# Fitting a minibinder to a bacterial amino acid-binding protein

The surface this binder covers consists mostly of β-strands and mixes nonpolar, polar and charged side chains. It belongs to the target, a bacterial amino acid-binding protein.

Target sequence: MQHFALTIIGRDRPGIVSSTAEIIYKLGCNIADSSNNILGGQFAMILILSHPEINDAEQLAKEFSSLEEQGLSVFVRTLKPGGEKRPELSGEACMISVYGSDKPGLVYKVAKVLSELNVNIVDLSTKLIGSAERPVYVIMCETVLPEELSVDKLKESMESLKQQLQVDISVRTVTPVEL

Starting minibinder, 94 residues: SAELRRRLEALARELVRNARDPAARAAIVERIAAVLKAGNASAELYLAGRNGEGEVFRFRPPNPPPDTQTEEIWVSEGDYLVRLKYRSPVDASQ

Co-folded model of the target and the binder:
């Protein structure tokens, strides 16, 4: 079964989800997963789809041309086998937070150290908080550690980076809650 | 849904205002969990203080929906920050 990632990006407005869902329904696609986000005034949505007969990404993308006429950007990618499933990561989950001034390259420097440790970044969010006179730049990295890396070793590396960059960095393990 | 977001945002604001009191903090976290459960939503809730205090919770619903939309709520007050990132079922009316 061939799966695709459909990505829809554009200025947020009412009707994007319903218009997309209508096309998917009329085509007879199966939706394996979907997620959307609004950041500023921009909308982004990713859907994991399959279709019983369409097995070519370019062919599938043409079916969404009306969304492009509405000013949205539409992209379709063919997924490798297993790419439709959310990864099952077995290592320790940690949240890394960085508080500091809005300096260039802060995200890059944090991400580079994590990459050198083979730490998987599951999600990264940034936010400028505080007052206009005293802004604070916050980076939140959701991570999963490789089996060979301990939380204590990660904390040591983040402490070294904290001193190097003159920012506040914390590492916290995640408390799971079954609802 | 817009109602789920309003409820979670109100609770996040209540949480950041009461972050210093561990009993109040725990009670508000339980109320966030109840709202997430009712909305069939998963979430990560991050609470941090400038003093290094903080907690991270990951909430998982019993029957996660296949189609979700993601939203983030960021609230700061005084020395505390709350970030609530949640995934809820897609609202087709949007």
């Amino acid at each position: 079964m061939q799966h695709f990632a459909l990505t829809i990006i554009g200025r947020d407005r009412p009707g994007i989800v319903s218009s997309t869902a209508e096309i998917i329904y009329k085509l007879g696609c199966n939706i394996a997963d979907s997620s959307n986000n609004i950041l500023g005034g921009q909308f982004a949505m990713i859907l994991i789809l399959s279709h019983p007969e369409i097995n070519d990404a370019e062919q599938l993308a043409k079916e969404f041309s009306s969304l492009e006429e509405q000013g949205l950007s539409v992209f379709v990618r063919t997924l490798k086998p297993g790419g439709e499933k959310r990864p099952e990561l077995s290592g320790e989950a940690c949240m890394i937070s960085v508080y500091g001034s809005d300096k260039p390259g802060l995200v890059y420097k944090v991400a580079k150290v994590l990459s050198e440790l083979n730490v998987n970044i599951v999600d990264l969010s940034t936010k400028l908080i505080g007052s206009a006179e005293r802004p604070v730049y916050v980076i939140m990295c959701e991570t999963v550690l490789p089996e060979e890396l301990s939380v204590d070793k990660l904390k040591e590396s983040m402490e070294s980076l904290k001193q190097q960059l003159q920012v506040d960095i914390s590492v916290r393990t995640v408390t799971p809650v079954e609802l | 849904s817009a109602e789920l977001r309003r409820r979670l945002e109100a609770l996040a604001r209540e949480l950041v205002r009461n972050a210093r009191d561990p009993a109040a903090r725990a009670a508000i976290v339980e109320r966030i969990a109840a709202v997430l459960k009712a909305g069939n939503a998963s979430a990560e809730l991050y609470l941090a203080g400038r003093n290094g205090e903080g907690e991270v919770f990951r909430f998982r619903p019993p029957n996660p929906p296949p189609d979700t939309q993601t939203e983030e709520i960021w609230v700061s007050e005084g020395d505390y920050l709350v970030r609530l990132k949640y995934r809820s079922p897609v609202d087709a009316s949007q």

All structures and binding effects here are computed, not measured in a laboratory. Each design adds a mutation to the best design so far and is compared with it. Mutations are carried forward only where stated. Residues belong to the binder unless marked as the target's.

## The target's C-terminal strand and tail

Problem: State whether R60→M is predicted to be favourable or unfavourable for binding.

Solution: Neither; it looks neutral. In binder strand 2, both residues form backbone hydrogen bonds with target V177 and L179, which need no particular side chain. A new salt bridge between R50 and target D168 brings no evident benefit.

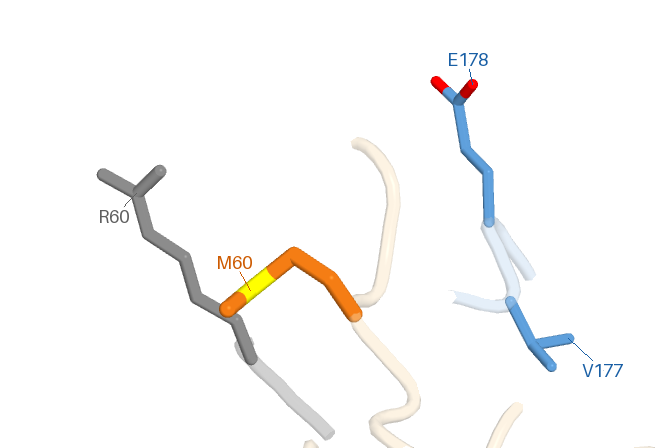
R60→M, with the old side chain in gray, the new one in orange, and target V177 and E178 in blue. In every panel, a dashed line is a polar contact in that particular model; some don't hold up in repeat predictions, and the text doesn't count them.

Problem: If we make K37→L, do we lose predicted affinity?

Solution: No, it is kept. Both residues reach from helix 2 to target L179, so lysine's hydrocarbon stem may serve as well as leucine. Y46 also switches its hydrogen bond from target S97 to target E142.

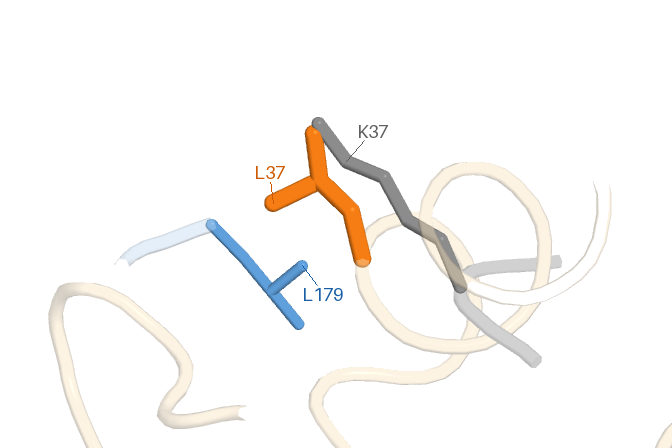
K37→L beside target L179.

Problem: Does G54→W make this a better binder in the model?

Solution: No, it is about the same. Glycine in strand 2 only grazes target R172, whereas tryptophan lies against target S97, S170 and R172 and adds a backbone hydrogen bond to the last. Y46 loses its bond to target S97, possibly offsetting the gain.

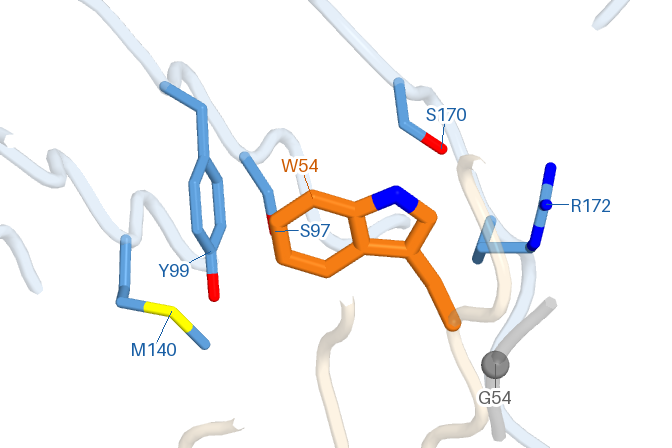
G54→W among target S97, Y99, M140, S170 and R172.

## The start of binder strand 3

Problem: Explain whether the T68→Q variant gains or loses predicted affinity compared with the best design so far.

Solution: Neither; predicted affinity is conserved. Threonine pairs backbone to backbone with target S34, and glutamine retains a backbone hydrogen bond there, which may be enough.

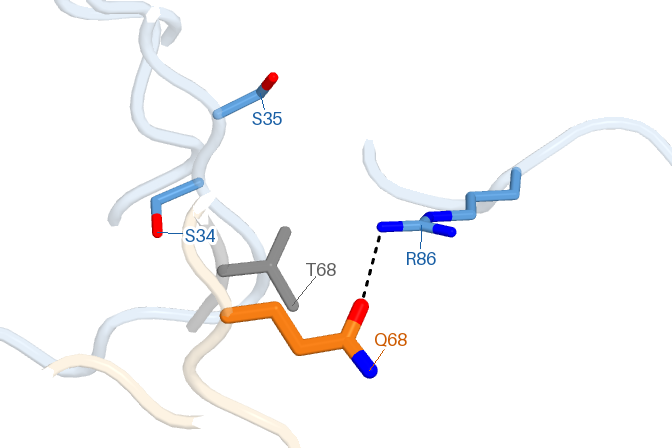
T68→Q near target S34, S35 and R86.

## Binder strand 2 and helix 2

Problem: Is the E55→Q variant predicted to bind the target more strongly?

Solution: No, it appears comparable. This strand 2 glutamate scarcely reaches target R172, and glutamine makes no lasting contact, so the charge probably contributes little.

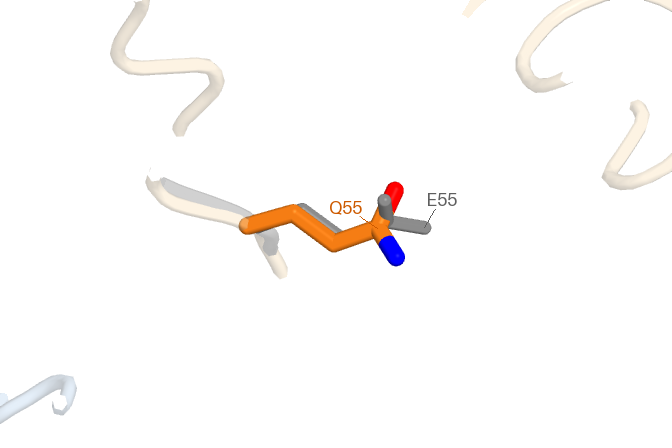
E55→Q, with no target residue close enough to draw.

Problem: State whether A33→V is expected to be favourable or unfavourable for binding.

Solution: Neither; it looks neutral. Valine in helix 2 rests against target L179, which alanine only brushes. P62 loses contact with that same leucine, so one nonpolar contact may simply replace another.

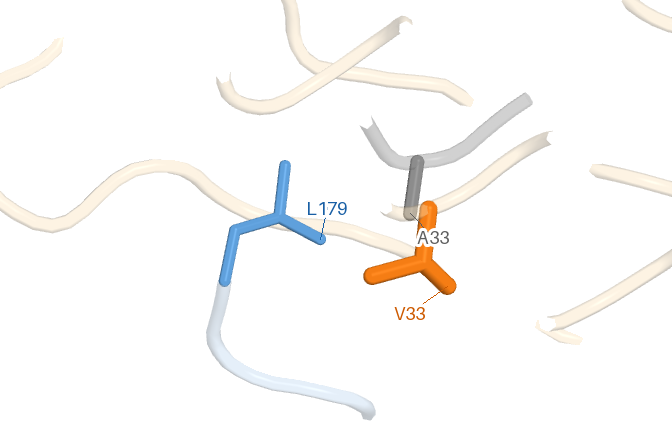
A33→V beside target L179.

Problem: If we make F59→L, do we lose affinity in the model?

Solution: No, modelled affinity holds. Both strand 2 residues cover target V177 and L179, suggesting that this nonpolar patch does not require an aromatic ring.

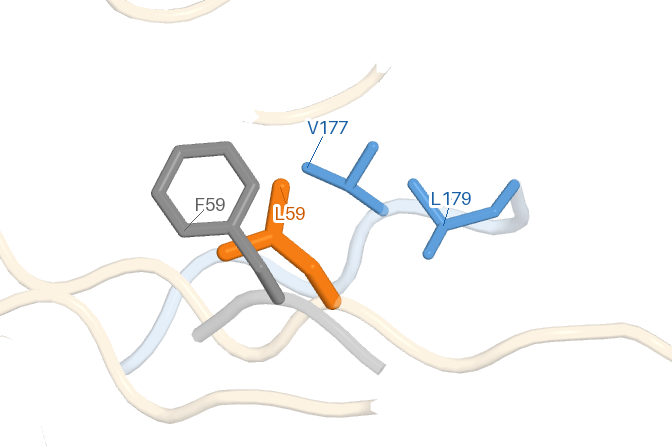
F59→L against target V177 and L179.

## The target strand around I31

Problem: Does D67→M make this a better binder in the prediction?

Solution: Yes, it does, and the mutation is carried forward. Aspartate in strand 3 hardly meets target I31, while methionine settles against target I31 and S34. A flexible nonpolar chain probably suits isoleucine better than a carboxylate, which prefers water. Next door, T68 gains backbone pairing with target N36 and Q69 leans on that residue, suggesting that the strands zip further together. R60 also gains contact with target E178.

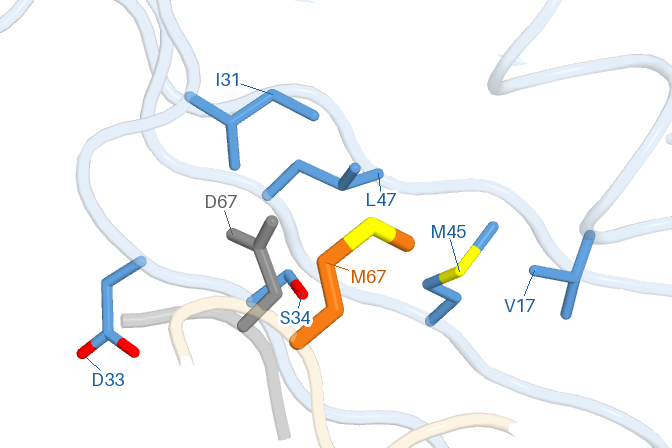
D67→M among target V17, I31, D33, S34, M45 and L47.

## The rim near target R172 and L179

Problem: Explain whether the E55→L variant gains or loses computed affinity compared with the best design so far.

Solution: Neither; computed affinity is conserved. Like glutamate, leucine only skims target R172. Together with the glutamine result, this suggests that position 55 is too peripheral for its chemistry to matter much.

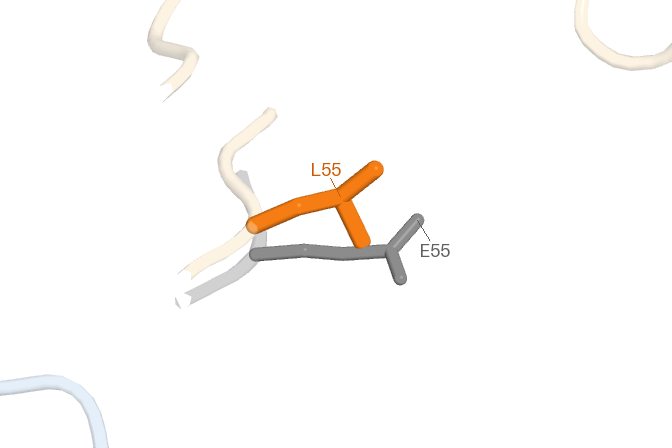
E55→L, with no target residue within drawing range.

Problem: Is the A33→E variant predicted to bind more strongly?

Solution: No, it appears comparable. Glutamate reaches target L179 more fully than alanine, while W74 loses contact with target S125. As with valine, extra reach from this helix position brings no clear reward.

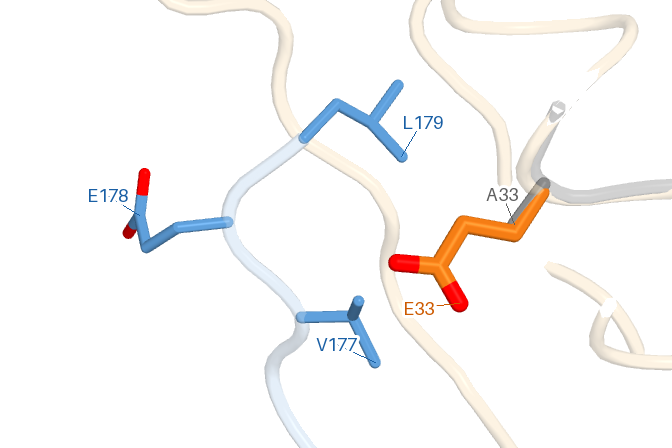
A33→E near target V177, E178 and L179.

Problem: State whether K37→R is predicted to be favourable or unfavourable for binding.

Solution: Neither; it looks neutral. Arginine preserves lysine's charge and its contact with target L179. Losing the contacts of R60 with target E178 and of W74 with target S125 has no apparent cost.

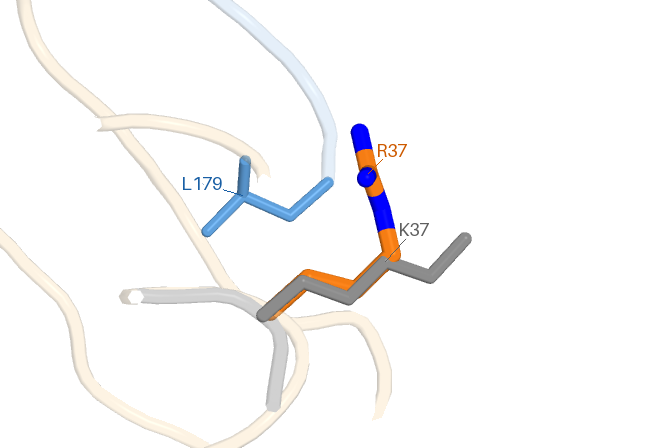
K37→R beside target L179.

## The target sheet around M140

Problem: If we make R83→F, do we lose predicted affinity?

Solution: No, we gain it, and F83 joins M67 in the best design so far. Arginine in strand 4 forms salt bridges with target D123 and E142, hydrogen-bonds to target S125 and touches target M140. Phenylalanine gives up those bonds and lies against target S125 and M140, while K85 takes over bonding to the serine. Y46 also shifts from target Y99 toward target S170 and R172. Burying a charge means stripping away water, so a nonpolar ring may cover this spot at lower cost.

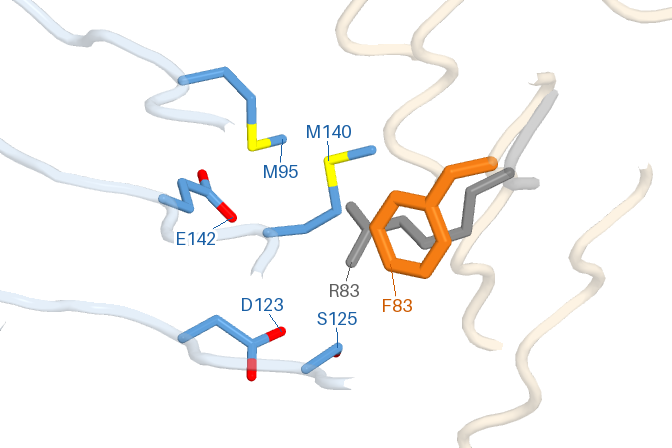
R83→F among target M95, D123, S125, M140 and E142.

## The target helix near the binder's tail

Problem: Does Q94→F make this a better binder in the model?

Solution: No, it fares much the same. The terminal glutamine just brushes target G15, V17 and S18, whereas phenylalanine rests further along, on target A21, E22 and Y25. P66 also gains a backbone hydrogen bond to target S34. The contacts do not explain the lack of improvement.

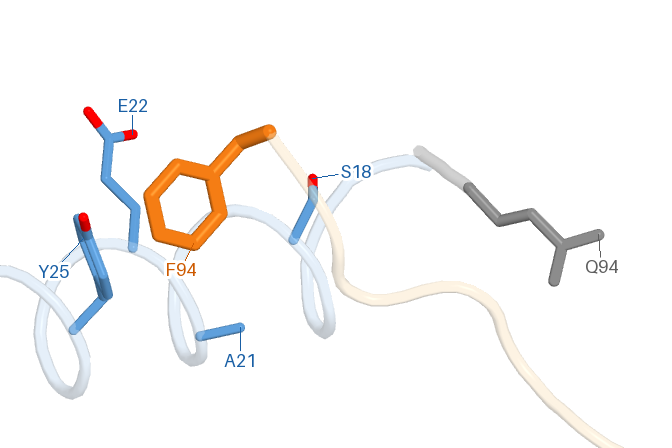
Q94→F near target S18, A21, E22 and Y25, with the old binder laid onto the new pose.

## The target sheet around M95

Problem: Explain whether the V56→M variant gains or loses predicted affinity compared with the best design so far.

Solution: It loses predicted affinity, so V56 stays. Valine in strand 2 fits against target M95, R172 and V174. Methionine retains the backbone pairing with target T175 and most of this packing, but loses target R172, as do the hydrogen bonds from Y46 and E53. The longer chain may disturb an arrangement that compact, β-branched valine supports.

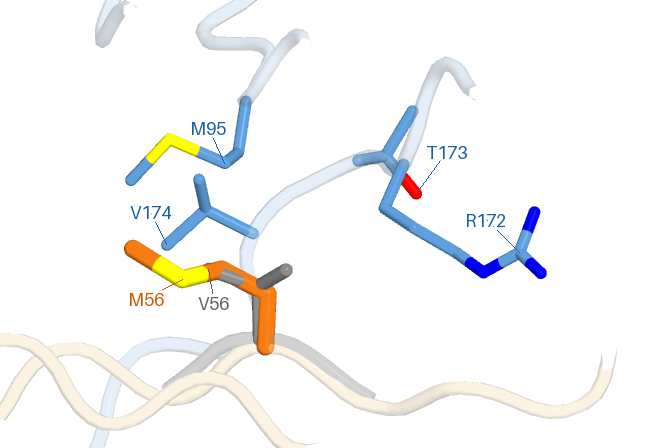
V56→M among target M95, R172, T173 and V174.

Problem: Is the Y46→A variant predicted to bind more strongly?

Solution: Yes, it appears to, and A46 is carried forward. Tyrosine in strand 1 contacts target M95, S97, M140 and R172 and hydrogen-bonds to target S97, S170 and R172. Alanine merely grazes target M140, but R50 now lies against target Y99 and forms a salt bridge with target D168. That bridge also appears with R60→M without benefit, so it is unlikely to be the whole explanation. Removing the bulky ring may let the surrounding surfaces fit better.

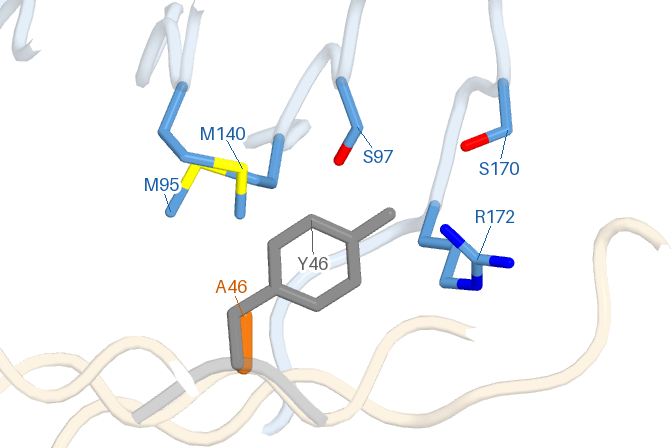
Y46→A among target M95, S97, M140, S170 and R172.

Problem: State whether E44→N is expected to be favourable or unfavourable for binding.

Solution: Neither; it looks neutral. Glutamate in strand 1 sits near the like charges of target D123 and E142. Asparagine removes that repulsion and hydrogen-bonds to target E142, so the unchanged result suggests that the repulsion costs little.

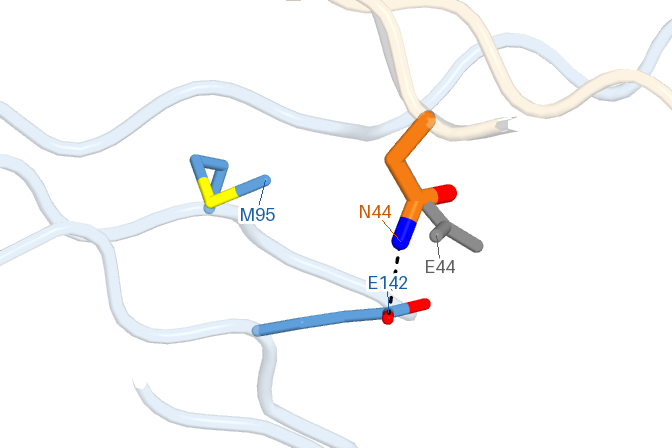
E44→N beside target M95 and E142.

Problem: If we make E44→I, do we lose predicted affinity?

Solution: No, it is kept. Isoleucine also removes the negative charge, retains contact with target E142 and adds target M95. The position seems to tolerate acidic, polar and nonpolar side chains alike.

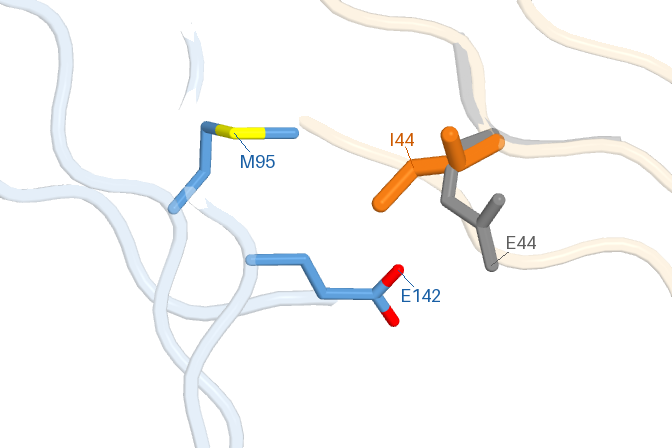
E44→I beside target M95 and E142.

## The whole interface

The best design overall carries Y46→A/D67→M/R83→F. It is predicted to be a far better binder than the start, and its interface is modelled with confidence.

Final sequence: SAELRRRLEALARELVRNARDPAARAAIVERIAAVLKAGNASAELALAGRNGEGEVFRFRPPNPPPMTQTEEIWVSEGDYLVFLKYRSPVDASQ

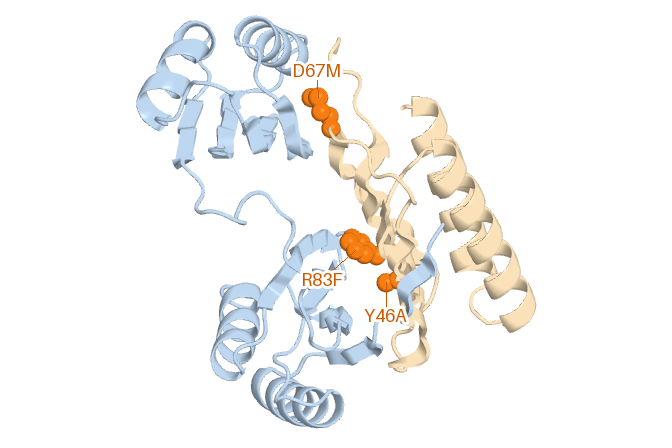
The final complex, with the target pale blue, the binder pale orange and the side chains of Y46→A/D67→M/R83→F as orange spheres.

The predictions favour a binder that pairs its backbone with the target's strands: V56, R58 and R60 along target T175 to L179, and P66, T68 and T70 along target S34 to N36. W74 and L81 cover the target sheet, while R50 and K85 form salt bridges with target D168 and D123, respectively.

Among the side chains tried, the predictions favour nonpolar methionine at binder position 67 against target I31, an aromatic ring at 83 against target M140, a small residue at 46 and compact valine at 56. They disfavour aspartate at 67, arginine at 83, tyrosine at 46 and methionine at 56, while the substitutions at 33, 37, 44, 54, 55, 59, 60, 68 and 94 make little difference. Avoid keeping a side chain merely because it forms many polar bonds: on this surface, nonpolar groups of suitable size appear to matter more.